The target, an AlpA family transcriptional regulator from Rhodanobacteraceae (possibly one domain of it): MQSAPARQPLQWLRLPDLITRRRRSRSATYRDIEDGLFPPPVRLGANSSVWPEFEVDAIDRARLAGASDDDIRALVAQQVQNRKAAA

The starting binder, a nanobody: QVQLVESGGGLVQAGDSLRLSCAASGLTFSDYLTGWFRQAPGREREFVASIFPNGNPIYGTDSVKGRFAISRDNAKNTMYLQMNSLKPEDTAVYYCAALRSGDSREIKTYWGQGTQVTVSS

The two are predicted to dock like this:
């Protein structure tokens, strides 16, 4: 699987953006997070949750390519680890 | 039943253009994450381009970006891949794919049968 270009200006997605582009509800999205199949949000203060677009892009492309749930869990774990390294 | 049918492949010379089409039945493209992949003999299937339900495209490598353009005609329920400035390295079987994005826990990718693109030097 070829990755998308990783270097773009950092864009953030909010939950309504995710629901619209992915056609998955709020509850389905949080179920995916609980199951390790979608990265957790980044908290911006007490009331704001956002996701880096490049992480969401990678998940969506991997799924389109037929990635298994275990493949996705590995990708998500790497994404979360990458956030820690960049902090 | 979901069925994806690619067309528009063929034998062309380097520098030529081709437009691939993917017609769908049993699903509505605008409700799916959809895209194009390609596979050359002996190689892993490679992502080429995708288009989200909201219409935003994503492209694979920089060499594809700028030469290829993905589009969708919702009225015809058909997705296209315009391929310009073709190179021998673009030789592959091209597949369209669709991923249902609804609330189902069962996530499934539907694949077409593929269309051959051969670019001679």
């Amino acid at each position: 699987m070829q990755s998308a270009p990783a270097r773009q200006p950092l864009q953030w997605l909010r939950l309504p953006d995710l629901i619209t582009r992915r056609r998955r509800s709020r509850s389905a999205t949080y179920r995916d997070i609980e199951d390790g199949l979608f990265p957790p949000p980044v908290r911006l203060g007490a009331n704001s949750s956002v996701w880096p677009e490049f992480e969401v892009d990678a998940i969506d492309r991997a799924r389109l390519a037929g990635a298994s749930d275990d493949d996705i869990r590995a990708l998500v774990a790497q994404q979360v680890q990458n956030r820690k390294a960049a902090a | 039943q979901v069925q994806l049918v690619e067309s528009g492949g063929g034998l062309v010379q380097a520098g030529d253009s081709l437009r691939l089409s993917c017609a769908a039945s049993g699903l509505t493209f605008s409700d799916y994450l959809t895209g194009w992949f390609r596979q050359a003999p002996g190689r892993e299937r490679e992502f080429v381009a995708s288009i989200f339900p909201n219409g935003n495209p994503i492209y694979g490598t920089d060499s594809v970006k700028g030469r290829f353009a993905i589009s969708r005609d919702n009225a015809k329920n058909t997705m296209y891949l315009q391929m310009n400035s073709l190179k021998p390295e673009d030789t592959a079987v091209y597949y369209c794919a669709a991923l249902r994005s609804g609330d189902s826990r069962e996530i499934k990718t539907y694949w077409g049968q593929g269309t051959q693109v051969t670019v001679s030097s």

Residues are numbered sequentially along each chain, not by an antibody scheme. The target site has an arginine-rich stretch, Thr20 to Ser25, running from helix into loop. Beside it, a helical face presents acidic Asp57 and Asp60, basic Arg61 and Arg63, and hydrophobic Leu64 and Ala65. The nanobody meets these with its three binding loops (CDR1 to CDR3) and part of its framework.

All structures and binding effects here are computed, not measured. Each round mutates the parent sequence, the best nanobody so far.

## Round 1

Problem: What does I58M+A97N do to the starting nanobody?

Solution: It brings a large predicted loss. Binder Ile58 originally rests against target Asp57 and Arg61, and binder Ala97 against target Leu64. The variant has no reliable pose, though polar asparagine plausibly suits that leucine poorly.

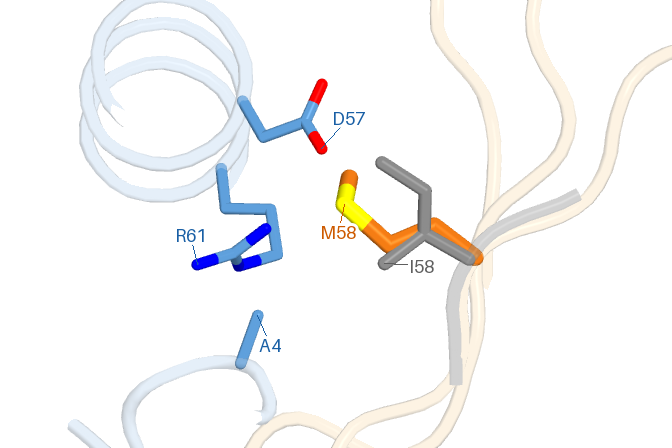
I58M overlaid on the parent pose near target Asp57 and Arg61, with the old side chain gray, the new orange and target residues blue. Only one of the repeated predictions is pictured each time, with dashes for its possible hydrogen bonds; the discussion ignores those that don't recur across predictions.

## Round 2

Problem: How does P53A+I58T+D103E fare?

Solution: The result is a predicted loss, without a dependable pose. In the parent, binder Pro53 lies against target Arg23, and binder Asp103 hydrogen-bonds to target Ser25 and Arg31. Those contacts may be disturbed, as may the packing of binder Ile58.

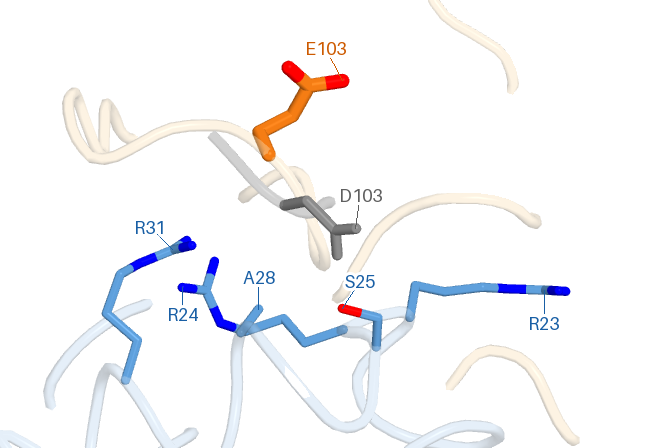
D103E overlaid on the parent pose near target Ser25 and Arg31.

## Round 3

Problem: What follows from S30K+G35F in CDR1?

Solution: A large predicted loss follows, and the pose becomes uncertain. Binder Ser30 and Gly35 originally only graze target Arg23 and Leu64, respectively. Lysine may be repelled by the arginine, or phenylalanine may not fit.

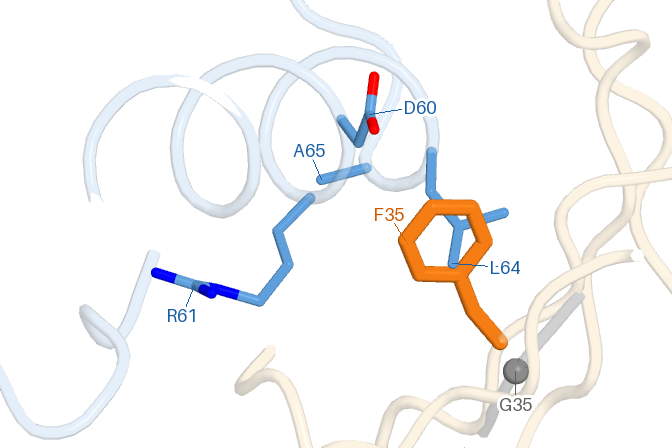
G35F overlaid on the parent pose near target Leu64 and Ala65.

## Round 4

Problem: What happens with F52Y+I58Y in CDR2?

Solution: A large predicted gain makes this the parent sequence. Like the phenylalanine before it, binder Tyr52 packs against target Arg21 and Asp60, but it adds hydrogen bonds to Asp57 and Asp60. Binder Tyr58 keeps isoleucine's packing against target Arg61 and adds a hydrogen bond there. A ring with a hydroxyl seems suited to this charged surface, though neither mutation is tested alone.

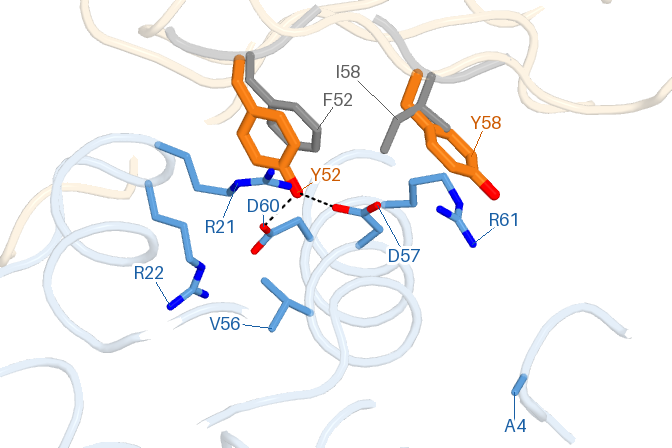
F52Y+I58Y beside target Arg21, Asp57, Asp60 and Arg61.

## Round 5

Problem: Does D31Q+T109H alter the prediction?

Solution: Predicted binding is about unchanged, so the parent stays. Binder Gln31 gives up aspartate's salt bridge to target Arg23. Binder His109 loses threonine's hydrogen bond to the target Arg63 backbone, but keeps the one to Leu64 and reaches Gly66. New contacts from binder Asn54 and Gly102 may compensate.

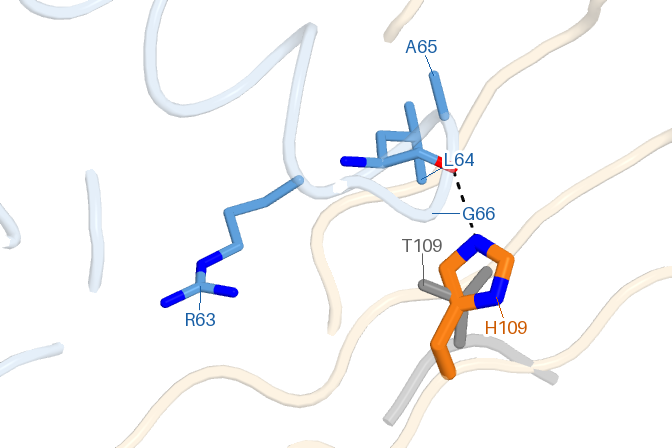
T109H beside target Arg63, Leu64 and Gly66.

## Round 6

Problem: What is the effect of G35S+D103T?

Solution: The predicted loss is large, and no trustworthy pose emerges. Threonine removes the charge of binder Asp103, which bonds to target Ser25 amid arginines. Alternatively, even serine may be too big to replace binder Gly35.

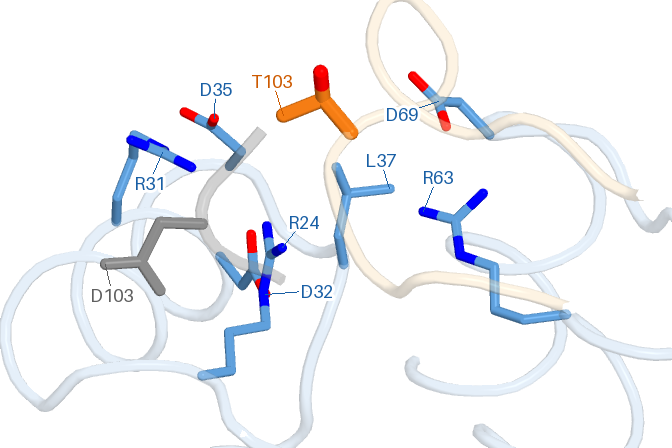
D103T overlaid on the parent pose near target Arg24 and Arg31.

## Round 7

Problem: Where does Y52R+N56S+I107R lead?

Solution: It yields a predicted gain and becomes the parent sequence. Binder Arg52 trades tyrosine's hydrogen bonds for a salt bridge to target Asp57. Binder Ser56 drops asparagine's faint contact with target Arg21. Binder Arg107 packs against target Arg63, as isoleucine does, and adds a salt bridge to Asp69. The bridges may outweigh the new arginines' closeness to target Arg21, Arg24 and Arg63, but the credit cannot be divided.

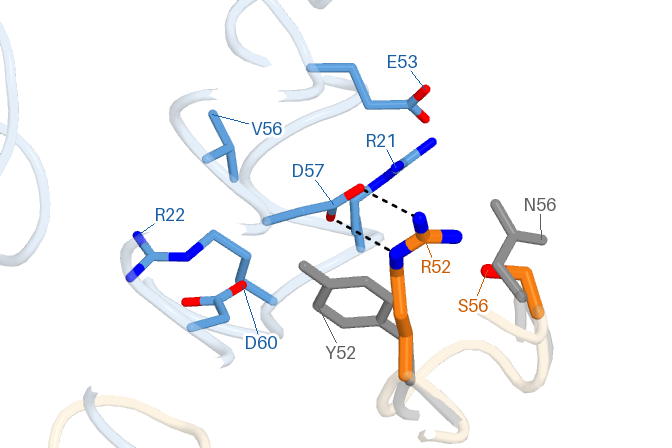
Y52R+N56S near target Arg21, Asp57 and Asp60.

## Round 8

Problem: How does Y58L+L99F+R105K compare?

Solution: It suffers a large predicted loss. The pose shifts, and binder Leu58 only brushes target Arg61, without tyrosine's hydrogen bond. Binder Phe99 loses leucine's packing against target Arg63 and Leu64, while binder Lys105, replacing an arginine near target Arg31, makes no lasting contact. The weakened hold on the helix is a likely cause.

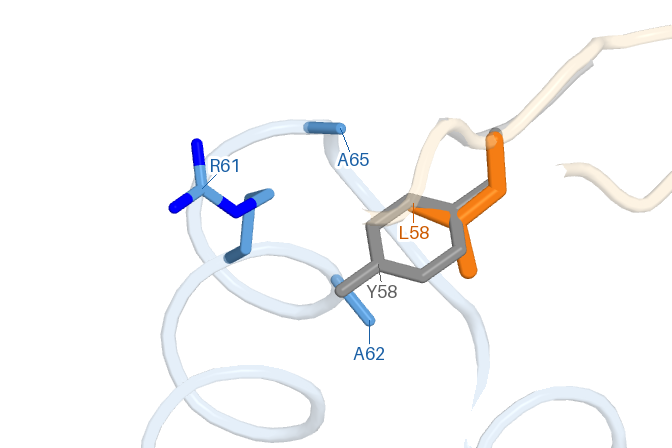
Y58L near target Arg61, with the old binder overlaid on the new pose.

## Round 9

Problem: What comes of T34Q+S101E?

Solution: A predicted loss results. Binder position 34 still only skims target Leu64. Binder Glu101 packs against target Arg22 and Arg23, which serine merely grazes, but comes close to target Asp60. That repulsion, with packing lost at binder Pro53, Asn54 and Asp103, may outweigh the added contact.

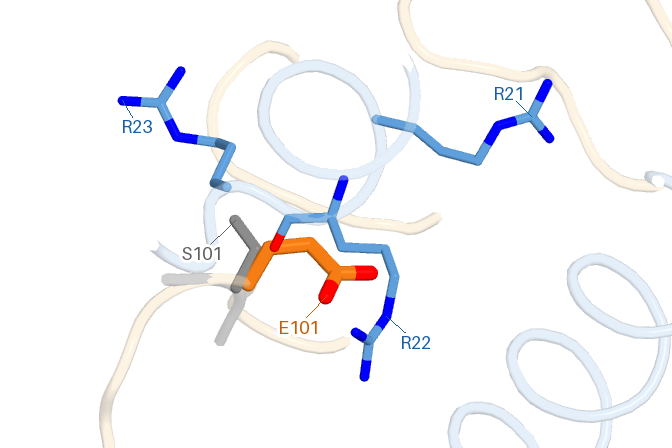
S101E beside target Arg22 and Arg23.

## Round 10

Problem: What does R105Y+T109I do in CDR3?

Solution: It causes a large predicted loss. Binder Tyr105 removes a like charge near target Arg31 but finds no stable partner. Binder Ile109 lacks threonine's hydroxyl, and the hydrogen bonds to the backbone of target Arg63 and Leu64 vanish, probably loosening this edge.

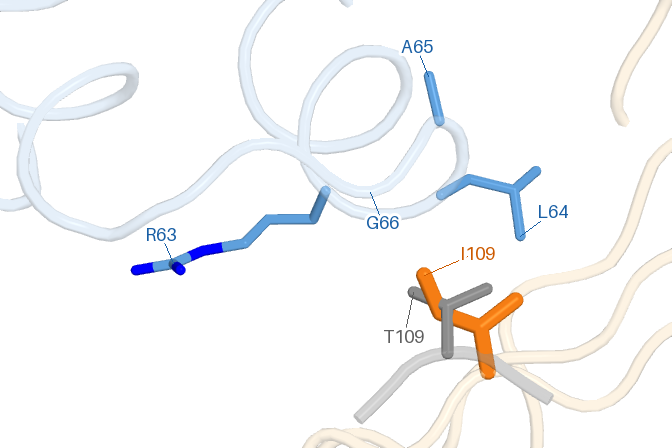
T109I beside target Arg63 and Leu64.

## Round 11

Problem: And if the combination is L33I+T109I?

Solution: Again the predicted loss is large, now without a credible pose. Binder Leu33 packs against target Asp60 and Leu64 in the parent, and isoleucine may fit differently. The mutation shared with round 10, however, points toward binder Thr109's missing hydroxyl.

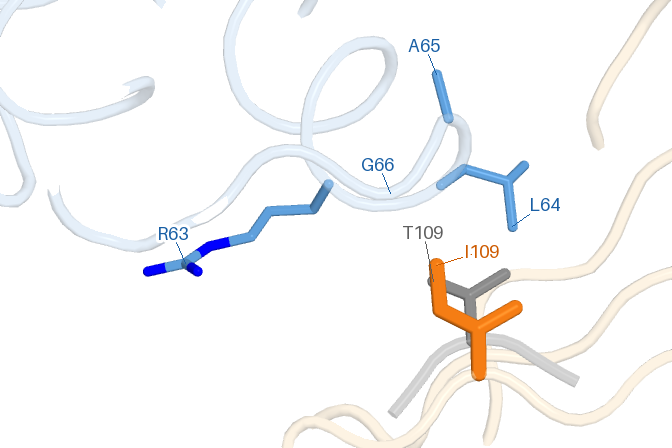
T109I near target Arg63 through Gly66.

## Round 12

Problem: How does the nanobody respond to T34S+L99P?

Solution: The prediction is a large loss. Binder position 34 stays marginal, while binder Pro99 scarcely reaches target Leu64 and loses leucine's packing against Arg63. Proline may also bend CDR3, and contacts from binder Ser30, Pro53 and Asn54 disappear.

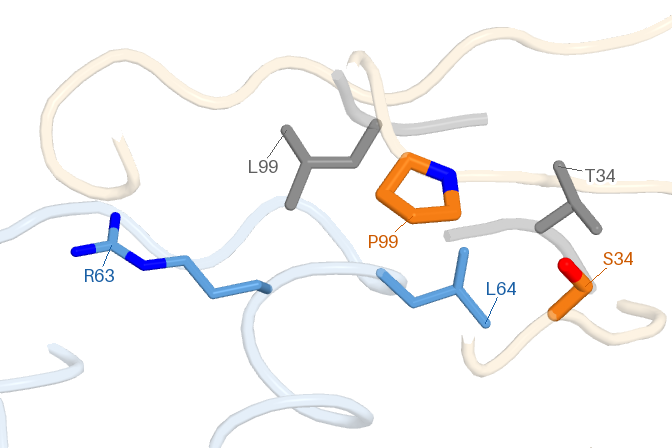
T34S+L99P near target Arg63 and Leu64.

## Round 13

Problem: What should we expect from L99I+G102R?

Solution: This pair gives a large predicted loss and no convincing pose. Isoleucine branches closer to the backbone than binder Leu99 and may fit the helix poorly. Arginine adds bulk and positive charge where binder Gly102 hydrogen-bonds to target Arg23 and Arg24.

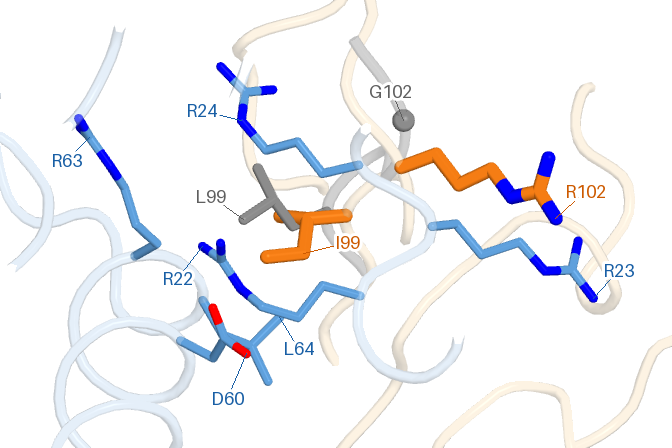
L99I+G102R overlaid on the parent pose near target Arg23, Arg24, Arg63 and Leu64.

## Round 14

Problem: What difference does A98F+D103H make?

Solution: There is no clear predicted change, and the parent stays. Binder position 98 remains barely in contact with target Leu64. Binder His103 loses aspartate's hydrogen bonds to target Ser25, so these appear dispensable here. New links, including binder Arg52 to target Asp60 and binder Ser101 to target Arg23, may offset them.

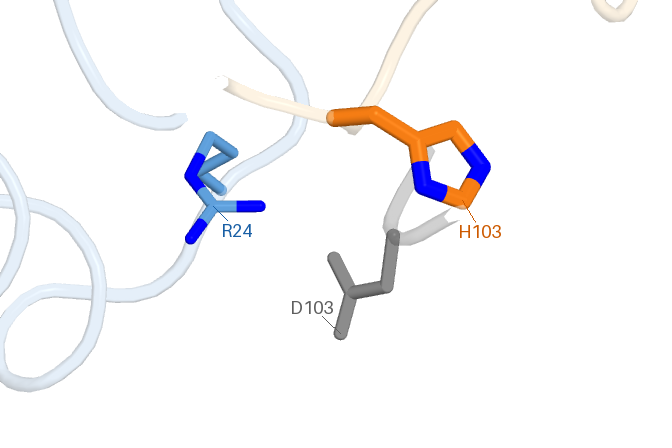
D103H near target Arg24, with the old binder overlaid on the new pose.

## Round 15

Problem: What is the outcome of G35Y+R107E?

Solution: A large predicted loss comes with an unresolved pose. Glutamate could repel target Asp69, the salt-bridge partner of binder Arg107. Every replacement of binder Gly35 also accompanies a large predicted loss, suggesting little room there.

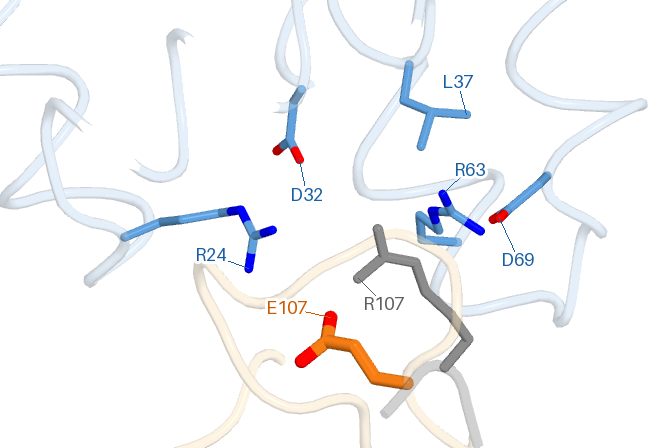
R107E overlaid on the parent pose near target Arg24, Arg63 and Asp69.

## Round 16

Problem: How does L33N+R52I+G102R turn out?

Solution: Predicted binding holds roughly level, leaving the parent in place. Binder Asn33 gives up leucine's packing. Binder Ile52 still rests on target Arg21 but loses the Asp57 salt bridge, and binder Arg102 exchanges glycine's hydrogen bonds for a like-charge encounter with target Arg23. Fresh contacts from binder Tyr58, Tyr59 and Ser101 may compensate. Tolerating Arg102 here shifts suspicion in round 13 toward L99I.

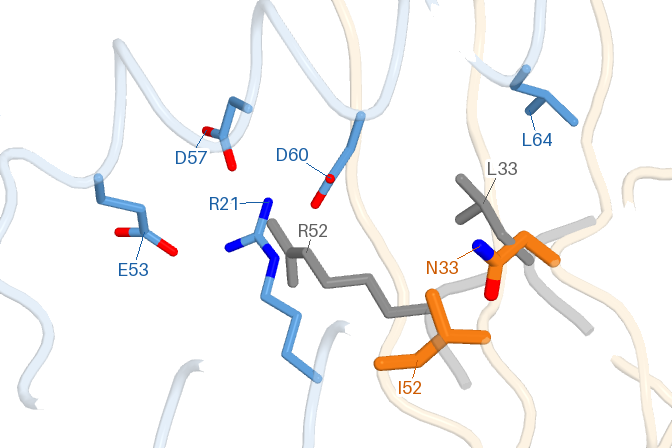
L33N+R52I near target Arg21, Asp57, Asp60 and Leu64.

## Round 17

Problem: What does L99Q+G102L+D103E bring?

Solution: It brings a large predicted loss. Binder Gln99 hydrogen-bonds to the target Arg63 backbone but loses leucine's contact with Leu64. Binder Leu102 gains packing against target Arg63 while losing the bond to Arg23, and binder Glu103 leaves target Ser25 for Arg23 and Arg24. The new contacts apparently cannot replace the old, perhaps especially leucine against leucine.

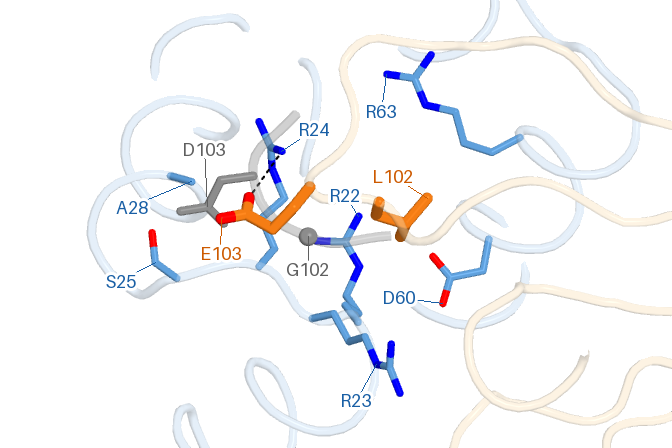
G102L+D103E near target Arg23, Arg24, Ser25 and Arg63.

## Round 18

Problem: What happens with L33A+R52Y?

Solution: A predicted gain makes this the parent sequence. Binder Ala33 gives up leucine's packing against target Asp60 and only grazes Leu64. Binder Tyr52 replaces arginine's salt bridge with hydrogen bonds to target Asp57 and Asp60, and packs against Arg21, Arg22 and Asp60 without charge repulsion. Alanine may give the ring room, although neither mutation is isolated.

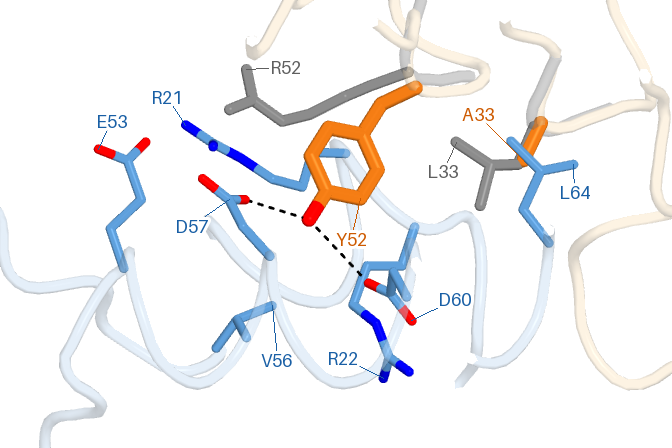
L33A+R52Y near target Arg21, Arg22, Asp57, Asp60 and Leu64.

## What this target wants

The best design comes from round 18 and carries L33A+F52Y+N56S+I58Y+I107R, a large predicted gain over the start with a confidently modelled interface: QVQLVESGGGLVQAGDSLRLSCAASGLTFSDYATGWFRQAPGREREFVASIYPNGSPYYGTDSVKGRFAISRDNAKNTMYLQMNSLKPEDTAVYYCAALRSGDSRERKTYWGQGTQVTVSS

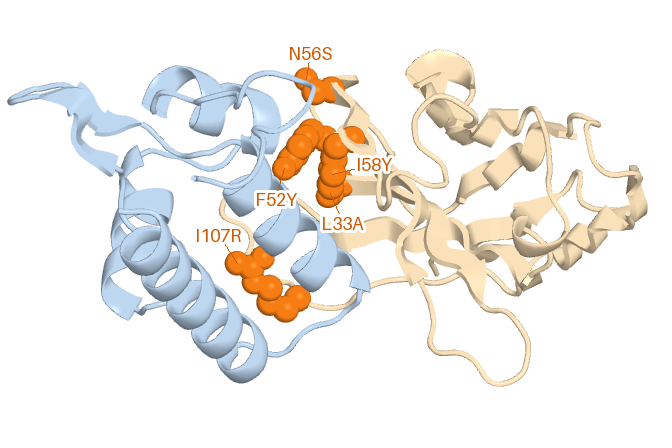
The final complex, with the target pale blue, the binder pale orange and side chains that differ from the start as orange spheres.

The predictions favor tyrosines at binder positions 52 and 58, packing against the target's arginines and hydrogen-bonding to its Asp57, Asp60 and Arg61. Around target Leu64 and Ala65, they favor hydrophobic cover from binder Leu99, Phe37, Ala97 and Trp111. Binder position 109 appears to need a hydrogen-bonding side chain, such as threonine or histidine, for the target's backbone.

Binder Pro53, Asn54, Gly102 and Asp103 hold the arginine-rich stretch, though the last two can change in some combinations. Binder position 33 can be small. Arg107 is carried forward, but its salt bridge is absent from the final model, so its value is uncertain.

The predictions disfavor replacing binder Gly35 or Leu99, isoleucine at 109, and possibly glutamate at 101 or 107 near the target's aspartates. Since every round combines mutations, each of these preferences remains an inference.